A phenylalanine on a short strand of the target sits where the binder's own strand and last helix meet. The target is the negative regulator of the defective prophage PBSX genes from Bacillales, and the binder is an 88-residue miniprotein.

Target sequence: MLSKRLKMLRGNKRQEDVAKEIGVSRATYGHYEIGRTEPDNETLKKLADYYHVSTDYLLGRTNDEKPIHVAFSHGSDPLTKEEEEFLERQLEEFRSWRKKFAQKSSETEN

Starting binder: SSTVQDIFQVIYTAANPKSTEEDVKQKMRRVLGLPDDERKVEELLAILRKHRGLMKAKVDKNGNPLLVFESKEAFLRIMRELMLVLAQ

Backbone model:
Amino acid sequence: MLSKRLKMLRGNKRQEDVAKEIGVSRATYGHYEIGRTEPDNETLKKLADYYHVSTDYLLGRTNDEKPIHVAFSHGSDPLTKEEEEFLERQLEEFRSWRKKFAQKSSETEN
Amino acid sequence: SSTVQDIFQVIYTAANPKSTEEDVKQKMRRVLGLPDDERKVEELLAILRKHRGLMKAKVDKNGNPLLVFESKEAFLRIMRELMLVLAQ
Repeated sequence: MLSKRLKMLRGNKRQEDVAKEIGVSRATYGHYEIGRTEPDNETLKKLADYYHVSTDYLLGRTNDEKPIHVAFSHGSDPLTKEEEEFLERQLEEFRSWRKKFAQKSSETEN
Repeated sequence: SSTVQDIFQVIYTAANPKSTEEDVKQKMRRVLGLPDDERKVEELLAILRKHRGLMKAKVDKNGNPLLVFESKEAFLRIMRELMLVLAQ
């Protein structure tokens, strides 16, 4: 799972560029992508940080990428209870809609 | 996963100055389930491009991704515009 997700996350980036960012040789990074070598914990964390995903996502323990926290720059109060309820309703409507699309379009990856 | 989290991951990718438009499209296809819907992908990208100045991708001191909107009003507007396209 790790090797497949690394290759997918890299996309059009060069292996050399990713390897440089995480502090390994290009050959070592290439071995991660073909499953020949597994990264140690420190390198796995660097990969997760670089690609903006969780280590659980990289290891295939979840299909959810790293959670995103939301904040506001200026002049914004914390979300009111009513605003939270609005977001929850929008979430539920979108989740229902997405389920309908997934049923019609069929997932090909699994 | 939370449906809003899926949208947040797309916005975060779009707001990240290191991301290309292809990175954003790949995220949309993978996370939002749009592998063959290029029209919808382009419409979503246009919305994110239109509002680019209202969104910033940051990292907090613990290494967690932090998506910062200019205001609550901007956040709610962008979310609604994106959800309307996804509902089509």

That phenylalanine is target F72. The binder's strand 2 pairs with its strand, while binder helices 1, 2 and 4 touch the surrounding loops and helices. All structures and binding outcomes here are computed, not measured. Each design is compared with the current lead, initially the starting binder, and mutations always refer to the binder.

Would the M83T design bind the target more weakly than the current lead, or more strongly?

Result: Probably neither; the prediction is roughly equal. In helix 4, methionine rests against target Q90. The shorter threonine keeps that contact and adds a hydrogen bond, without evident benefit. The lead stays.

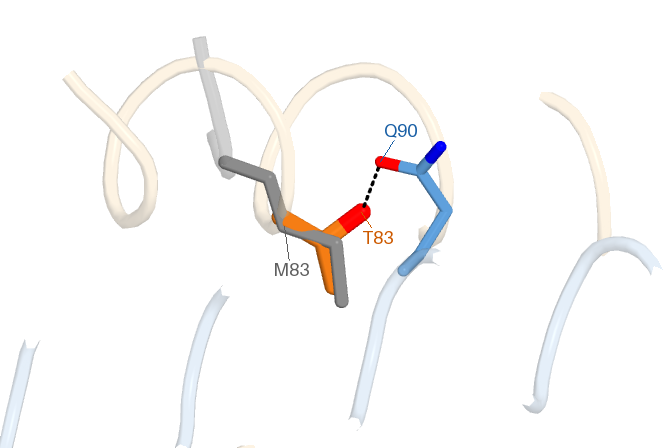
M83T beside target Q90, with the old side chain gray, the new one orange and target residues blue. Each close-up shows one of several predicted models, with close polar atoms joined by dashes; the description keeps to bonds found in a majority of the models.

Does D23E weaken or strengthen binding?

Result: Neither; predicted binding is steady. The aspartate in helix 2 has no stable partner, whereas the longer glutamate forms a salt bridge with target K13. Exposed charge pairs often gain little over contact with water, which may apply here. Binder D23 stays.

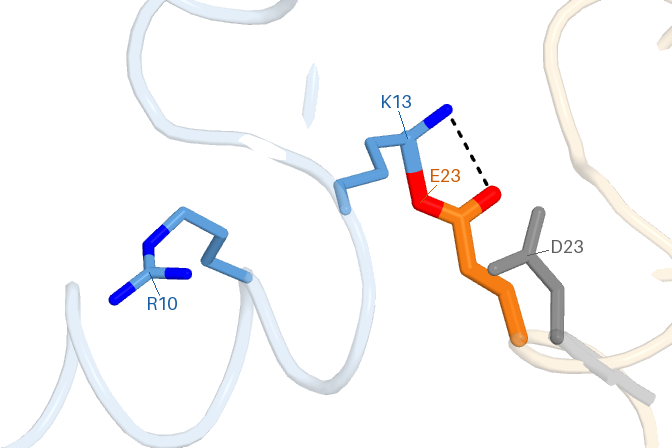
D23E with target R10 and K13.

If you tried Q9W/Q26M, what would you anticipate?

Result: Essentially no predicted change. In helix 1, tryptophan does what glutamine does, touching target I68 and hydrogen bonding to the backbone of target K66. Position 26 in helix 2 makes no lasting contact either way. Neither mutation is kept.

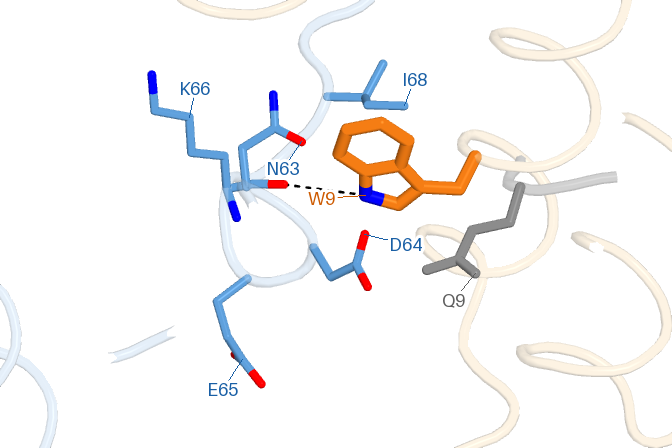
Q9W with target E65, K66 and I68.

Following Q9D, how does the binder compare with the current lead?

Result: It is predicted to bind far better. Aspartate gives up glutamine's contacts with target K66 and I68 and sits near the like charge of target E65, so its own contacts do not explain the gain. Elsewhere, binder Y12 now meets target K66, and binder T13 and S19 reach target H52, suggesting a better fit around helix 1. This design becomes the lead.

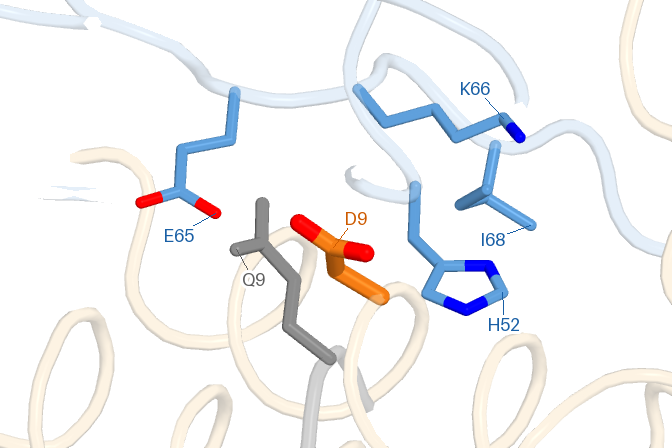
Q9D with target H52, E65, K66 and I68.

Is binding preserved, improved or reduced following D23N?

Result: Greatly reduced, in the prediction. In the current lead, binder D23 forms a salt bridge with target K13 and a hydrogen bond with target H52. Asparagine, similar in size but neutral, loses both and only grazes K13. The negative charge therefore seems to matter, and D23 stays.

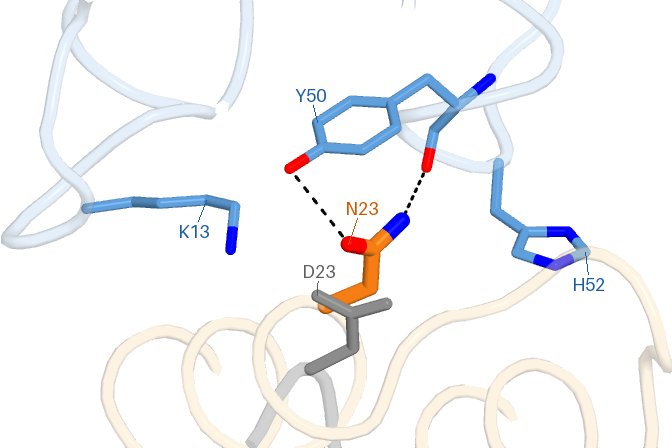
D23N with target K13, Y50 and H52.

Does V68K leave binding unchanged?

Result: Yes, predicted binding is about the same. Valine in strand 2 lies against target A71, F72 and S73, which lysine only brushes. Strands pair through their backbones, which may explain the tolerance. The lead stays.

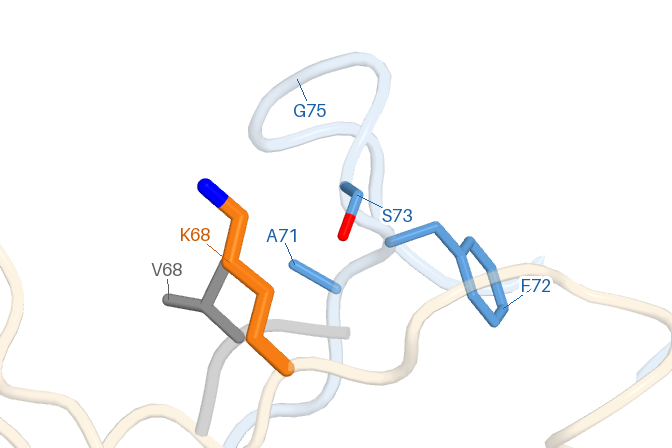
V68K with target A71, F72 and S73.

Would L32D/E70N bind more weakly than the current lead, or more strongly?

Result: Much more weakly, by prediction. In helix 2, position 32 trades a glancing contact with target R98 for a salt bridge with target R95. Binder loop residue 70 keeps its backbone bond to target H74 but loses its other contacts there, and binder T13 and S19 leave target H52. The losses apparently outweigh the new bridge, though neither mutation can be blamed alone. Both are dropped.

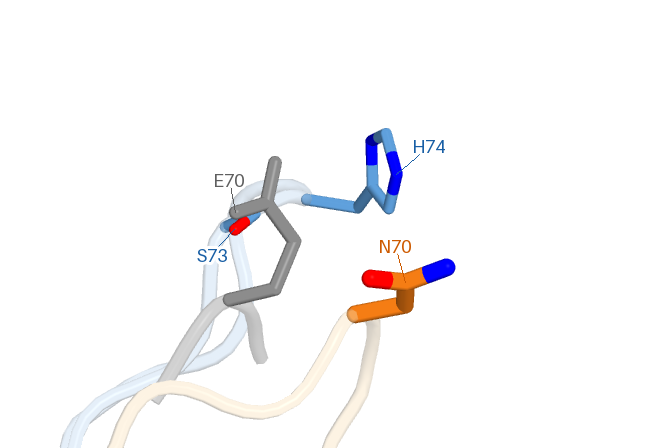
E70N with target S73 and H74.

Does P65L/L86Y weaken or strengthen binding?

Result: It sharply weakens predicted binding. In strand 2, leucine preserves proline's contacts with target K66, I68 and H69. In helix 4, the bulkier tyrosine meets target L91 instead of F94. Binder Y12, T13 and S19 lose the contacts gained with Q9D, so the pair may disturb the overall fit. Neither is kept.

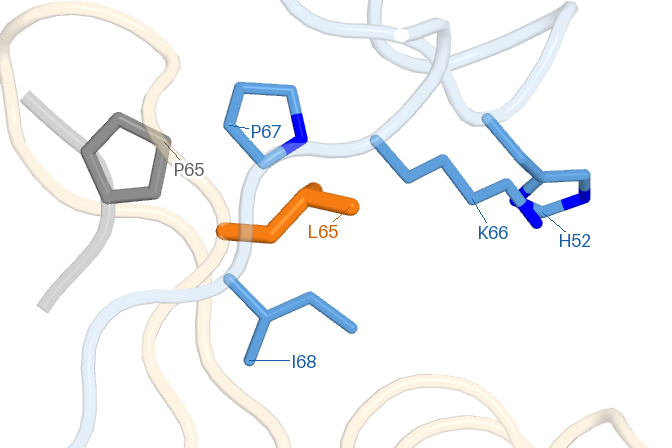
P65L with target H52, K66, P67 and I68.

What outcome would you anticipate from V68K/F69Y?

Result: A large predicted improvement. Binder K68 lies along target A71, F72 and S73, as valine does. Binder Y69 retains the backbone pairing and the contact with target F72 but leaves target V70. Meanwhile, binder F8, L76 and M83 gain contacts with target E84, L87 and F94, respectively. Since V68K alone is neutral, the tyrosine probably drives the gain, perhaps with the lysine's help, although its hydroxyl has no evident target partner. This design becomes the lead.

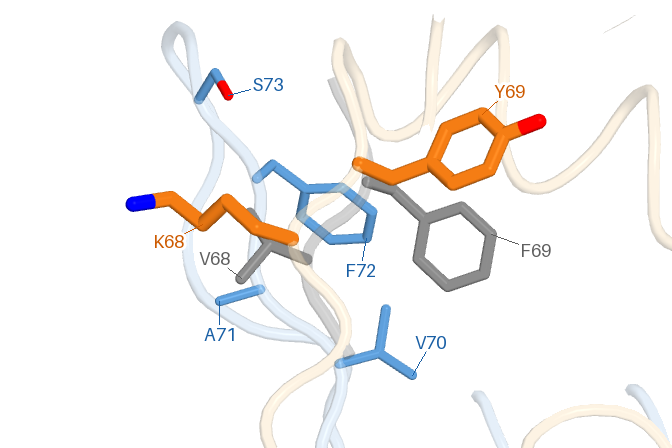
V68K/F69Y with target V70, A71, F72 and S73.

Following A14F/D60Q, how does the binder compare with the current lead?

Result: It is expected to bind comparably. Neither position 14 in helix 1 nor position 60 in strand 1 steadily engages the target, before or after, so the added bulk and lost charge probably go unfelt. The lead stays.

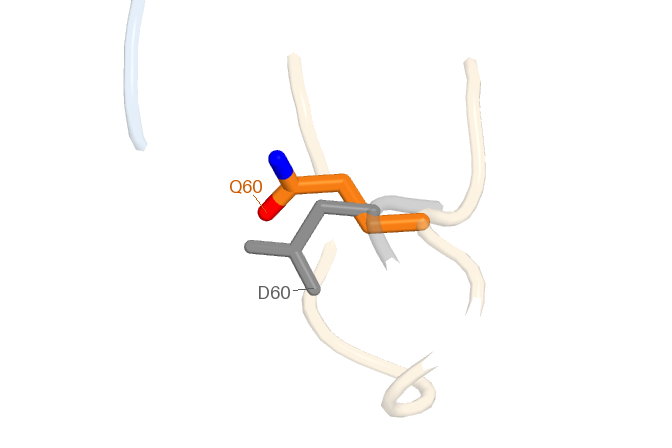
D60Q, with no target residue close enough to draw.

Is binding preserved, improved or reduced following Q5E?

Result: Reduced, as modelled. Glutamine in helix 1 hydrogen bonds to target E84 and the backbone of target I68. Glutamate lacks the amide donor, loses both bonds and brings negative charge near target D64 and E84, a likely source of repulsion. Binder Q5 stays.

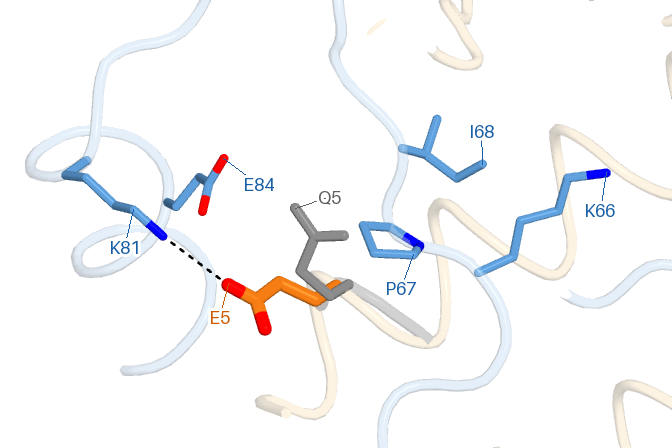
Q5E with target P67, I68 and E84.

Does R30Y/M83W leave binding unchanged?

Result: No, predicted binding falls steeply. Arginine in helix 2 touches target M8 and L9 and forms a salt bridge with target E65. Tyrosine meets target L9, V53 and Y57 but cannot replace the charge. At position 83, tryptophan keeps methionine's contacts with target L87 and L91 but loses Q90 and F94. Either mutation could be responsible, and both are dropped.

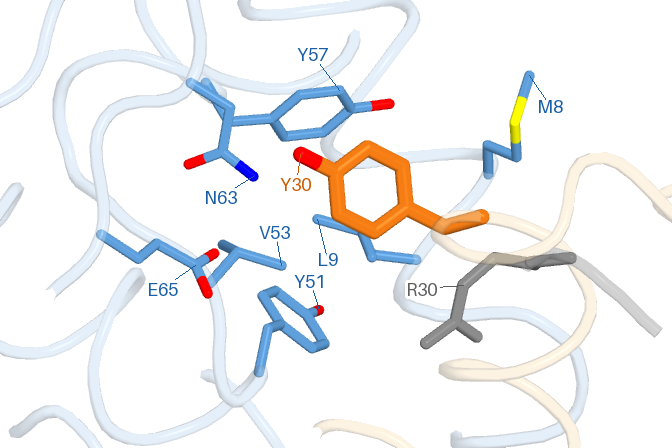
R30Y with target M8, L9, V53, Y57 and E65.

Would M83S bind more weakly than the current lead, or more strongly?

Result: Far more weakly, the prediction says. Binder M83 nestles among target L87, Q90, L91 and F94, and small, polar serine holds none of them. Threonine's earlier tolerance probably reflects the starting binder, where methionine touches only target Q90 and has less to lose. M83 stays.

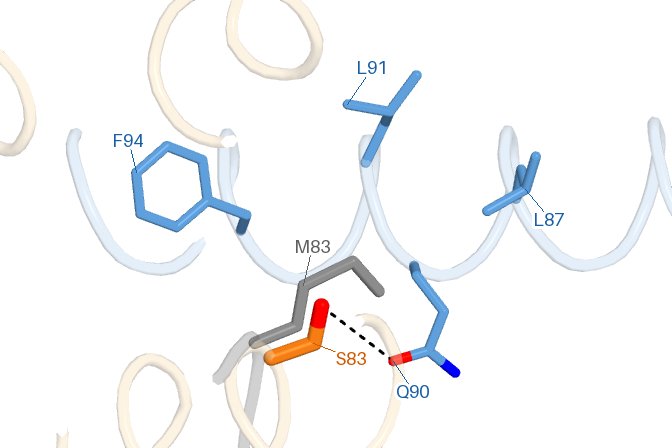
M83S with target L87, Q90, L91 and F94.

Does V4R/K72H weaken or strengthen binding?

Result: It greatly weakens modelled binding. In helix 1, valine sits against target L87 and E88; arginine forms a salt bridge with E88 but moves from L87 to L91. In helix 4, histidine keeps target F72 but loses lysine's contact with target S76 and its salt bridge with target E83. Lost nonpolar contact and lost charge may both contribute. Neither mutation is kept.

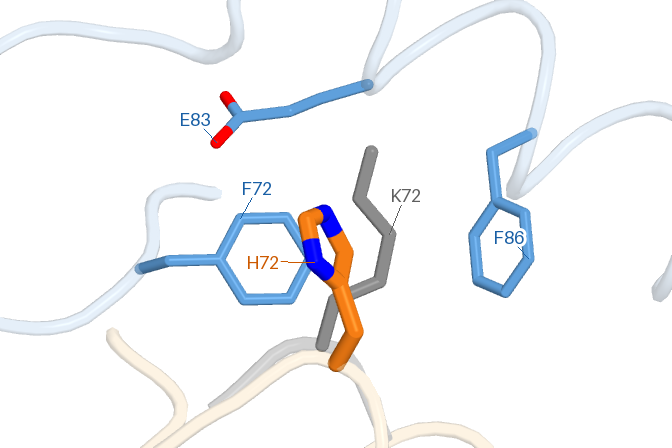
K72H with target F72, E83 and F86, the old binder overlaid on the new pose.

If you tried S1D, what would you anticipate?

Result: A large predicted decline. The binder's terminal serine hydrogen bonds to target D64, whereas aspartate lies against target R95 instead. Repulsion from D64 may displace the chain end. Binder S1 stays.

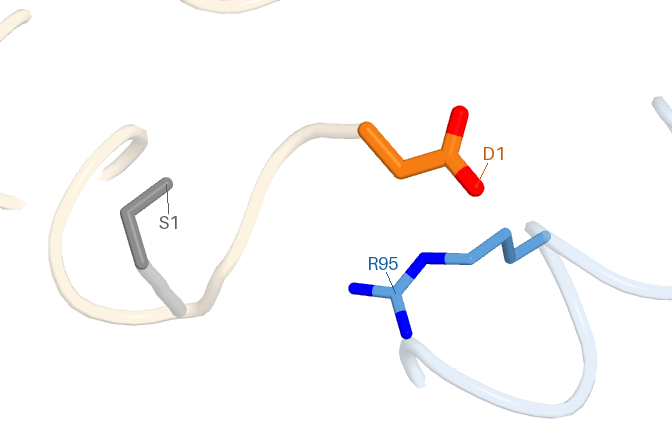
S1D with target R95.

Following D6S/S71T, how does the binder compare with the current lead?

Result: It is predicted to bind better. Position 6 in helix 1 has no stable target partner in either design. In the loop after strand 2, serine skims target F72, and threonine skims H74 as well. These faint contacts do not explain the gain, and neither mutation can be credited alone. This design becomes the lead.

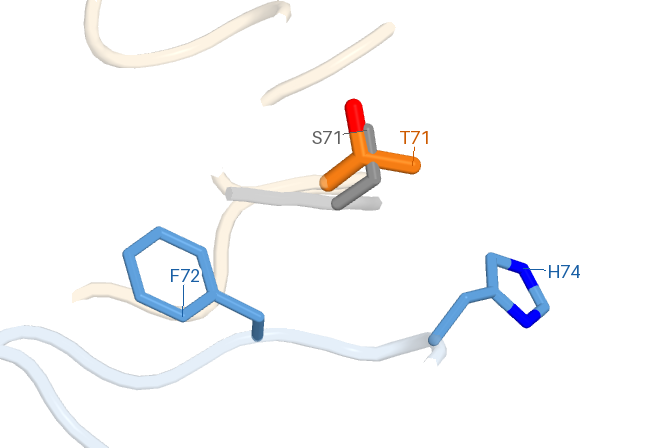
S71T with target F72 and H74.

The best design overall carries D6S/Q9D/V68K/F69Y/S71T and is predicted to bind far better than the starting binder.

Final binder: SSTVQSIFDVIYTAANPKSTEEDVKQKMRRVLGLPDDERKVEELLAILRKHRGLMKAKVDKNGNPLLKYETKEAFLRIMRELMLVLAQ

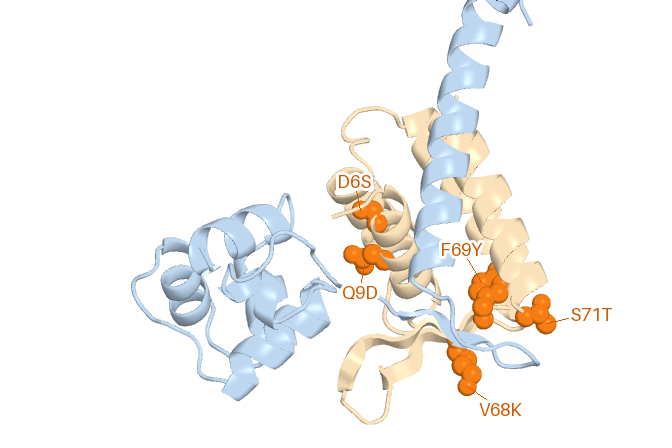
The final complex, with the target pale blue, the binder pale orange and the mutated side chains as orange spheres.

For this target, the predictions favor a binder strand, residues 65 to 69, paired with the backbone of target H69 to S73, with tyrosine at 69 beside lysine at 68. They also favor nonpolar side chains against the target's greasy surfaces: binder F8 against target I68 and V70, binder V4 against target L87, and especially a long, flexible methionine at 83 among target L87, L91 and F94.

Around this core, the favored binder has an acid at 23 for target K13 and H52, and neutral hydrogen-bonding residues at 1 and 5 near target D64 and E84. It keeps positive charges at 30 and 72 for target E65 and E83, though that evidence comes from paired mutations.

The predictions argue against acids at binder positions 1 and 5, loss of the charge at 23, and serine at 83. Aspartate at 9 is favored despite a nearby like charge, so each mutation is best judged by its effect on the whole interface.